# Designing an antibody Fv against a GNAT family N-acetyltransferase

The target is a GNAT family N-acetyltransferase from Erysipelothrix.

Target sequence: MKLERVVYPMIRHATLEDLNILLDLDNDIEYSEMENIIKLERVLVYENEDKLIGWLRYNMFWDHIPFLNKLYILKPYRNKGIGLELMNYWETELRAMGHYLAMTSSLAEESAQHFYRKLEYQDAGSFVLPGENLEIIFVKQLGQV

Starting Fv, with VH and VL each numbered sequentially: VH: QVQLVQSGAEVKKPGSSVKVSCKASGYTLRTYRIHWVRQAPGQGLEWIGYILAFSDLEEYNQKFKDKATITADESTNTAYMELSSLRSEDTAVYYCARGAPGFGYWGQGTLVTVSS VL: DIQMTQSPSTLSASVGDRVTITCSASSSVFRFHWYQQKPGKAPKLLIYTASKLASGVPARFSGSGSGTEFTLTISSLQPDDFATYYCHQNSEDSNTFGQGTKVEVK

Predicted structure:
Amino acid sequence: MKLERVVYPMIRHATLEDLNILLDLDNDIEYSEMENIIKLERVLVYENEDKLIGWLRYNMFWDHIPFLNKLYILKPYRNKGIGLELMNYWETELRAMGHYLAMTSSLAEESAQHFYRKLEYQDAGSFVLPGENLEIIFVKQLGQV
Amino acid sequence: QVQLVQSGAEVKKPGSSVKVSCKASGYTLRTYRIHWVRQAPGQGLEWIGYILAFSDLEEYNQKFKDKATITADESTNTAYMELSSLRSEDTAVYYCARGAPGFGYWGQGTLVTVSS
Amino acid sequence: DIQMTQSPSTLSASVGDRVTITCSASSSVFRFHWYQQKPGKAPKLLIYTASKLASGVPARFSGSGSGTEFTLTISSLQPDDFATYYCHQNSEDSNTFGQGTKVEVK
């Protein structure tokens, strides 16, 4: 039945066909690293009628804990719940893969911290890189099977 | 073989406007940002803004927000920049450029001269 | 907005010299690039993301640095290298060029 099968019709994993457009839009990652994490299936894209609207990319803290490094929605499409859809999709996949923790971080002065707190992420520490403001580390327990 | 080919030089009077074109070939304009950069005589490079055609996303340097309007026509694979209320200080070479990596592809430049 | 300051503004050099140009950013940048421009020509990308050589650029050009301090080096200057060099940062909403460094014959 088509109703039971449609959960997140606009979200998919990026493929190497997305590499060039993602590199044009995402200015915070090394070129070779974007290719690597696409191959590892660690990049999600939000796409509507062949328009790339947003993306989520993560890597592994301590080699085994998923750590969200980027959640970005193109400016015209913000405040429409797309970020929440991407986070829900991501967390659901992480649970299916057997992960019990997810992590991220945000600058203390950025509004993004409020988004993560609403998603039940909890403060887990902080750090300061040279020349930068305080970064808050967030952790969420994804549940127990 | 990505190429960006711009329209020819323009001579304009103060108070008028000009529209510079940038025709792309070797790729589809809608998929990459097209940036506009100016260079006044004997001066350095200044970023004006960009357009990402498939999302109708435009961003401008604050200095040029009320001066420049960037548009694109996907059917002709051409980007445009219109400069309004021209003054002598707007005399410059105007370039279009494509992103990723960096600005790897540039148009040949369009000289806009504003004089009475 | 991020300020990009190049040093020196002008450099006199001879063929065969090792040439070093520096660029300082007012805050940390990640996507950092170097361009060469000759009179009457469009800029040409030399180095992207601080240290990666663009296609077709001779191996005598190299880039280094991170954060706020970046360097372009020409290991042995050739006649074709007399030009003006620009640094550039590009972020999601900002693009800033340095003021330029003219490398001229001594």

All structures and binding outcomes here are computed predictions, not measurements.

## VL R31L, Y48I and K52H

Q: VL R31 hydrogen-bonds to target Y31 and the backbone of target D26 and I29. VL Y48 rests against target Y31, and VL K52 forms a salt bridge with target E30. Could R31L, Y48I and K52H together give a tighter hold?

A: No, the predicted hold is far looser, and the starting Fv remains the working design. No reliable complex emerges. Losing polar contacts is a plausible cause, but this variant cannot separate the three replacements.

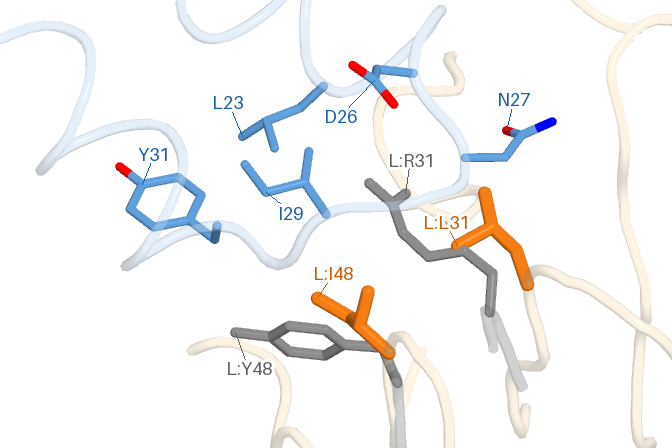
VL R31L and Y48I near target D26, I29 and Y31, with old side chains gray, new ones orange and target residues blue. Here and below, any dashes link polar atoms that lie close in one sampled model; only those that persist from model to model count as bonds in the text.

## VL D93E

Q: VL D93 forms a salt bridge with target K75. Does D93E favour or disfavour binding?

A: It is predicted to do neither, so D93 stays. Glutamate keeps the bridge and also leans against K75, suggesting that either acid can reach this flexible lysine.

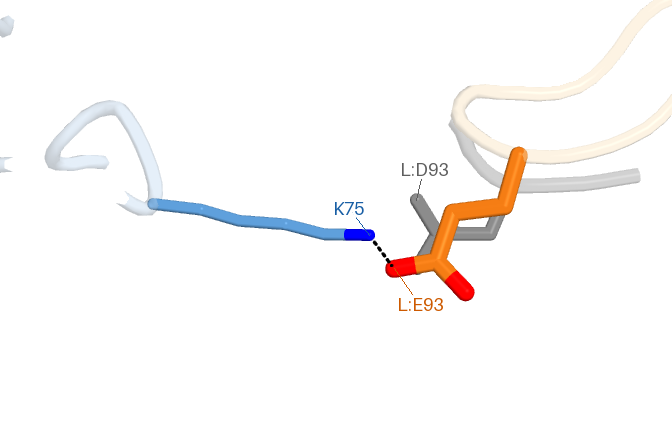
VL D93E beside target K75.

## VL R31V

Q: Besides making its hydrogen bonds, VL R31 lies against target N27 and Y31. What is the binding consequence of R31V alone?

A: Greatly reduced binding is predicted, with no dependable placement on the target. Valine is short and its side chain cannot donate hydrogen bonds, so it probably leaves the target backbone at D26 and I29 without a partner. Arginine stays.

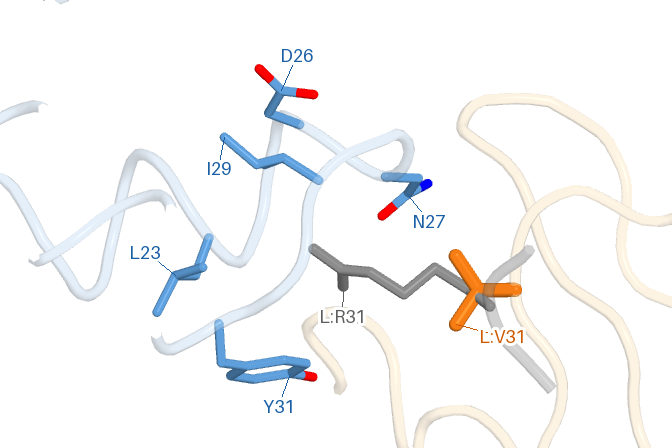
VL R31V, overlaid on the working design's pose, near target D26, N27, I29 and Y31.

## VH R33F

Q: VH R33, in CDR-H1, sits against target D24 and L25 and hydrogen-bonds to D24 through its own backbone. Does R33F weaken or strengthen binding?

A: It sharply weakens predicted binding and is dropped. The complex is too uncertain to show new contacts, but a neutral ring may be a poor substitute for a positive side chain beside acidic D24.

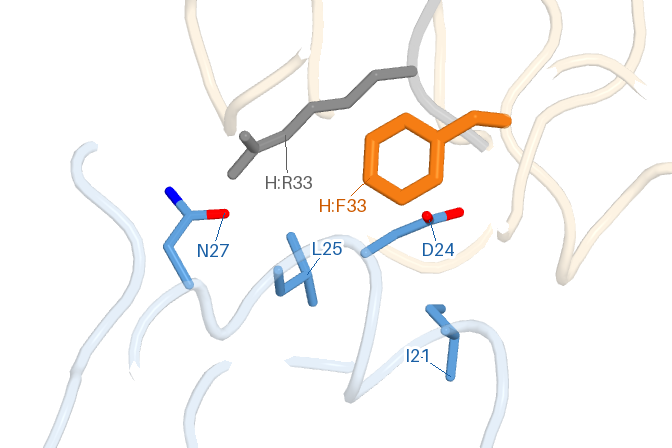
VH R33F near target I21, D24, L25 and N27.

## VL F30V

Q: VL F30, in CDR-L1, lies across target D28, I29 and E30. What is the verdict on F30V: a help, a hindrance or neither?

A: A major predicted hindrance, so F30 stays. The variant finds no convincing binding position. Valine is hydrophobic too, but probably too small to cover the stretch that the flat ring spans.

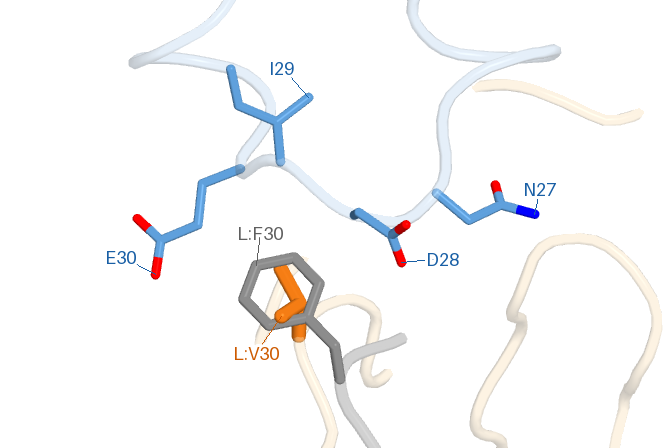
VL F30V beside target D28, I29 and E30.

## VH G99L

Q: VH G99, in CDR-H3, only grazes target D24. Could G99L tighten the hold?

A: No, the modelled hold is much looser, and glycine stays. There is no trustworthy complex to inspect, and glycine's slight contact does not explain the loss.

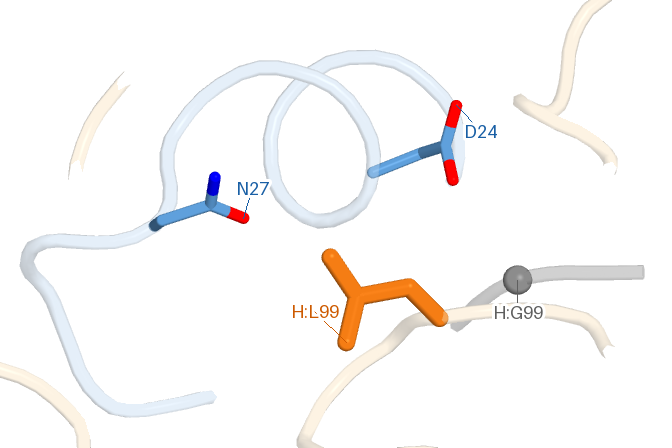
VH G99L near target D24 and N27.

## VL T49K

Q: VL T49, in CDR-L2, just brushes target E30 and Y31. Is binding favoured or disfavoured by T49K?

A: It is strongly disfavoured in the prediction, so T49 stays. Lysine could in principle pair with target E30, yet no credible bound arrangement appears. The contacts leave the cause open.

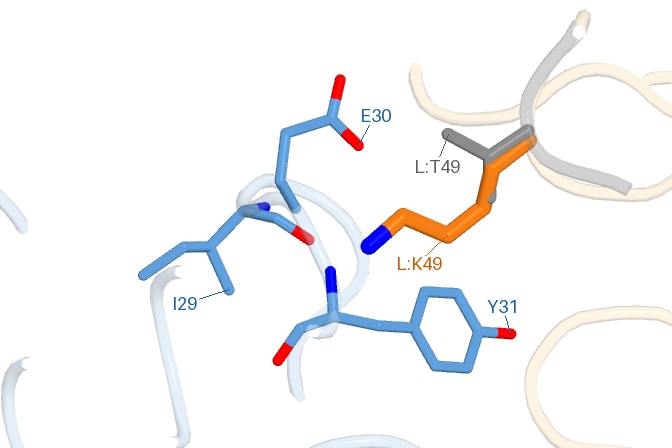
VL T49K, overlaid on the working design's pose, near target I29, E30 and Y31.

## VH R33A

Q: R33A trims the VH arginine lying against target D24 and L25 to a methyl group. How would you sum up the consequence?

A: Much reduced predicted binding, with no well-defined complex, so R33 stays. Alanine could still make the backbone hydrogen bond. With phenylalanine also faring badly, the arginine side chain itself seems to matter, perhaps for its charge and reach.

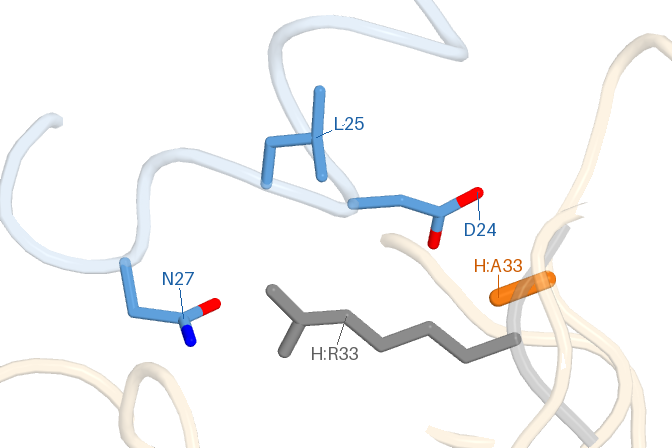
VH R33A near target D24, L25 and N27.

## VH F54K

Q: VH F54, in CDR-H2, rests on target K51 and L52. Does F54K weaken or strengthen binding?

A: It strengthens predicted binding and enters the working design. The lysine forms salt bridges with target E47 and D50, hydrogen-bonds to D50's backbone and touches target I21 and L52. Its main chain also bonds to that of target L52.

Nearby, VH R30 gains a salt bridge and a hydrogen bond with target D50, and VH L52 meets target I21. Matching this acidic patch with positive charge apparently outweighs losses at target Y31: hydrogen bonds from VH G102 and VL R31, and contact with VL Y48.

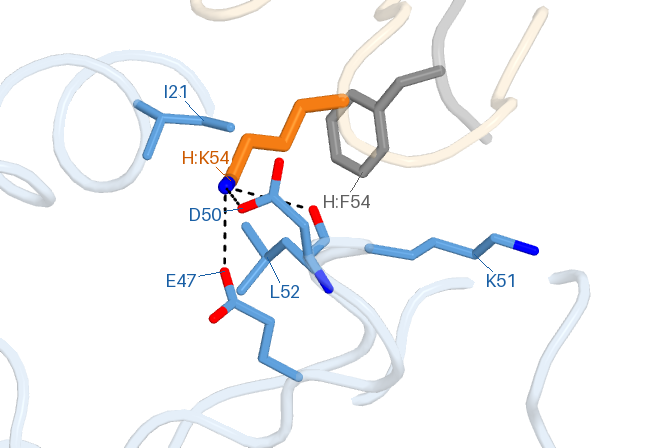
VH F54K among target I21, E47, D50, K51 and L52.

## VH G99F

Q: VH G99 still makes only glancing contact with target D24. Is G99F a help, a hindrance or neither?

A: Neither, really, by prediction, so glycine stays. The ring settles against target L23, D24 and Y31, and VL Y48 regains target Y31, but VH A100 loses target D24. These changes may cancel. Since a ring fits here, size alone is a doubtful explanation for G99L, although that variant lacks VH F54K.

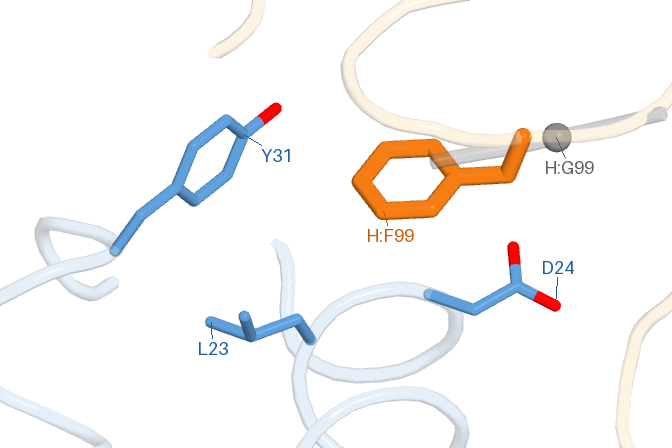
VH G99F beside target L23, D24 and Y31.

## VL R31H

Q: VL R31 still bonds to the backbone of target D26 and I29 and touches target N27 and Y31. Could R31H make the hold tighter?

A: No, a looser hold is predicted, and arginine stays. Histidine keeps the D26 and N27 contacts but loses the other two. Also gone are the VH R33 backbone bond to target D24, the VH P101 contact with target Y31 and the VL K52 bridge to target E30. Histidine is probably too short to span both backbone sites.

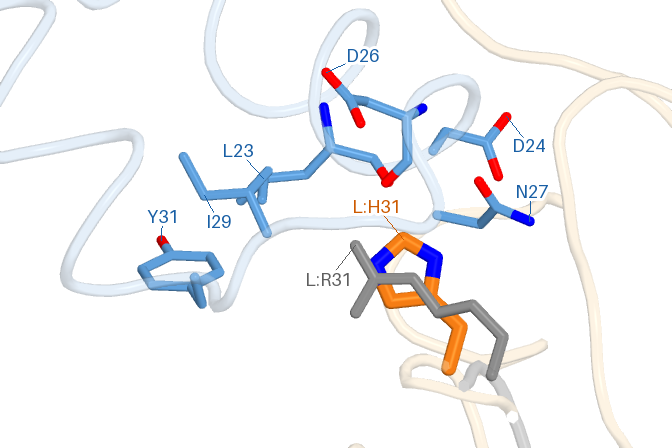
VL R31H near target D26, N27, I29 and Y31.

## VH A100T and P101R with VL S91N

Q: VH A100 touches target D24, VH P101 touches target Y31, and the VL S91 backbone hydrogen-bonds to target N27. Do A100T, P101R and S91N together favour or disfavour binding?

A: They disfavour predicted binding, and none is kept. VH T100 contacts target L23 and D24, VH R101 bonds to the backbone of target L23 and I29, and VL N91 scarcely reaches target N27, which gains a bond from VL R31.

However, VH R33 loses its backbone bond to target D24 and its contact with L25, while VL F30 loses target E30. The new contacts may cost more useful ones, though no single replacement can be blamed.

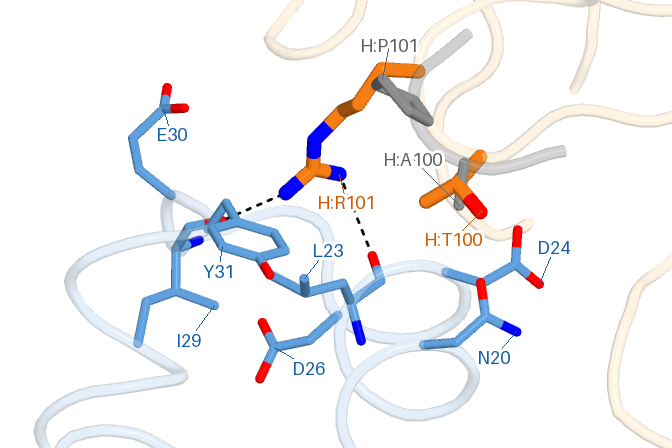
VH A100T and P101R near target L23, D24, I29 and Y31.

## VH A100P

Q: VH A100 sits in CDR-H3 against target D24. What does A100P mean for binding?

A: Enhanced binding is predicted, and proline joins the working design. It contacts target L23 as well as D24, and VL Y48 again meets target Y31. Proline adds nonpolar surface and restricts the backbone, so next to VH P101 it may steady the loop in a suitable shape.

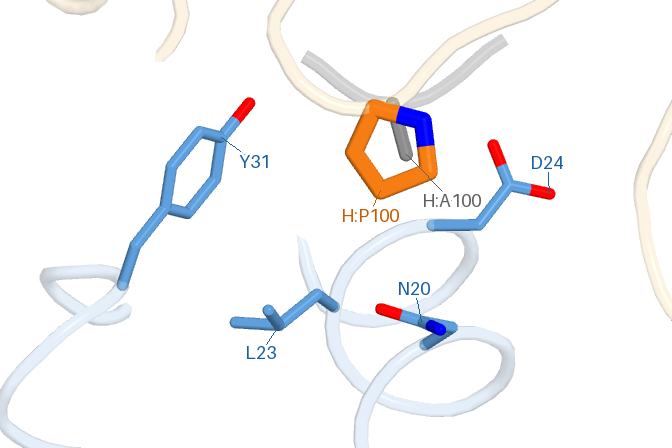
VH A100P near target N20, L23, D24 and Y31.

## VH Y32L and K54R with VL S91T

Q: VH Y32 touches and hydrogen-bonds to target N20, VH K54 bridges to target E47 and D50, and the VL S91 backbone bonds to target N27. Does combining Y32L, K54R and S91T weaken or strengthen binding?

A: It strengthens computed binding, and all three are carried forward. VH L32 gives up the hydrogen bond but nestles against target N20, I21 and D24 on a helix. VH R54 keeps the target E47 bridge and the bond to D50's backbone, but loses the D50 bridge and approaches positively charged target R12. VL T91 only skims target N27.

Elsewhere, VH P100 gains target Y31, and VH R30 loses its bond to target D50's backbone. Broader packing may drive the gain, but the individual contributions are unresolved.

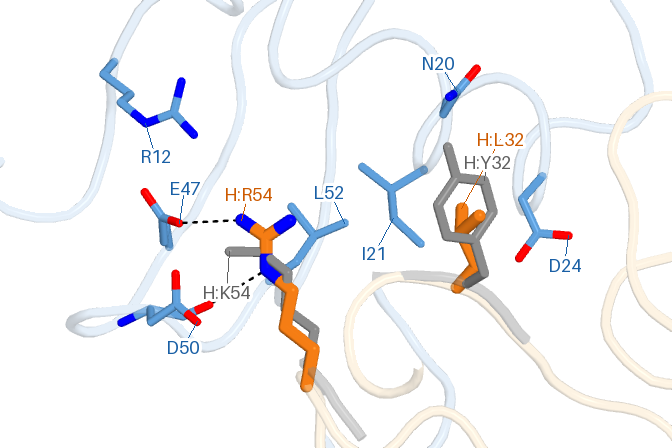
VH K54R and Y32L near target R12, N20, I21, D24, E47 and D50.

## VL K52H

Q: VL K52, in CDR-L2, forms a salt bridge with target E30. Would you call K52H a help, a hindrance or neither?

A: Neither, as modelled, so lysine stays. Histidine hydrogen-bonds to E30 instead, while VL S28 loses a bond to target E132. A polar partner for E30 seems sufficient here.

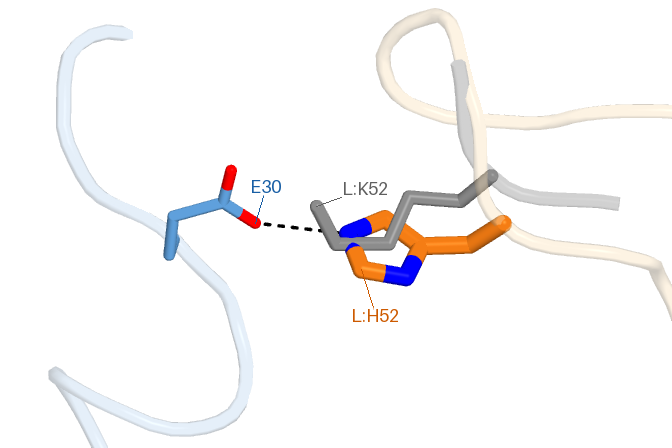
VL K52H beside target E30.

## VL T91N

Q: VL T91, in CDR-L3, has only slight contact with target N27. Could T91N give a firmer hold?

A: No, the predicted hold stays similar, and threonine remains. The backbones of VL N91 and N90 both bond to target N27, but VL S28 and E92 lose bonds to target E132 and Y72, respectively. The trade looks roughly even.

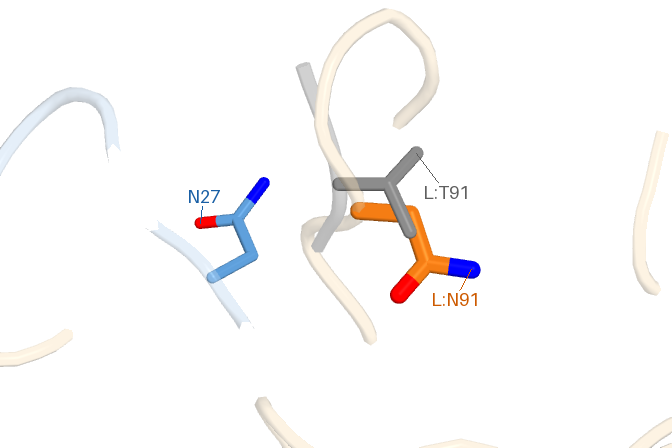
VL T91N beside target N27.

## VH L32F and I34L with VL T91G

Q: VH L32 contacts target N20, I21 and D24, VH I34 has no consistent target contact, and VL T91 brushes target N27. Does the combination of L32F, I34L and T91G favour or disfavour binding?

A: It is predicted to disfavour binding, leaving the working design unchanged. VH F32 keeps target N20 and D24 but misses I21, and VH L34 still lacks a steady contact. The VL G91 and N90 backbones bond to target N27, while VH R54 and E59 gain contact with target I21 and K75, respectively. VL E92 loses its bond to target Y72.

A poorer fit against the helix is possible, but the contacts are mixed and do not single out a cause.

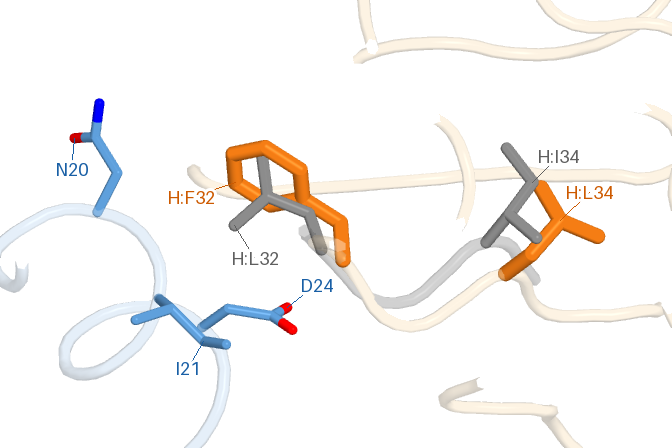
VH L32F and I34L with target N20, I21 and D24.

## The final design

The best design carries VH Y32L, F54R (by way of lysine) and A100P, plus VL S91T. It is predicted to bind far better than the starting Fv, with a confidently modelled interface.

Final Fv: VH: QVQLVQSGAEVKKPGSSVKVSCKASGYTLRTLRIHWVRQAPGQGLEWIGYILARSDLEEYNQKFKDKATITADESTNTAYMELSSLRSEDTAVYYCARGPPGFGYWGQGTLVTVSS VL: DIQMTQSPSTLSASVGDRVTITCSASSSVFRFHWYQQKPGKAPKLLIYTASKLASGVPARFSGSGSGTEFTLTISSLQPDDFATYYCHQNTEDSNTFGQGTKVEVK

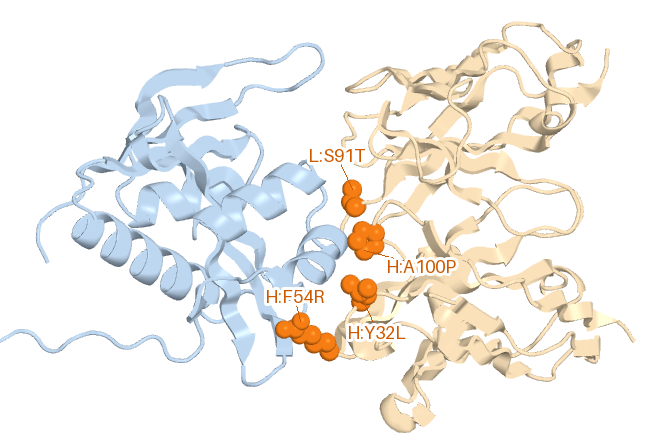
The whole final complex, with the target pale blue, the binder pale orange and side chains that differ from the start as orange spheres.

## What this target wants from a binder

The predictions favour close coverage of the target from N20 to Y31. Three binder positions look central: arginine at VL 31 to span the target backbone at D26 and I29, a broad ring at VL 30 over target D28 to E30, and arginine at VH 33, which forms a salt bridge with target D24 in the final model. Proline suits VH 100, against target L23, D24 and Y31. Leucine at VH 32 fits the helix, though its support comes only from combined replacements.

Near target E47 and D50, the predictions favour positive charge at VH 54. Lysine improves on phenylalanine by itself, while arginine appears only in combination. There is more freedom at VL 52, 91 and 93, where the single polar replacements change little.

They argue against shortening VL R31 or F30, putting alanine or phenylalanine at VH 33, and introducing VL T49K or VH G99L, at least in the backgrounds tested. Extra contacts alone do not ensure better predicted binding, so each gain needs weighing against what the rest of the interface loses.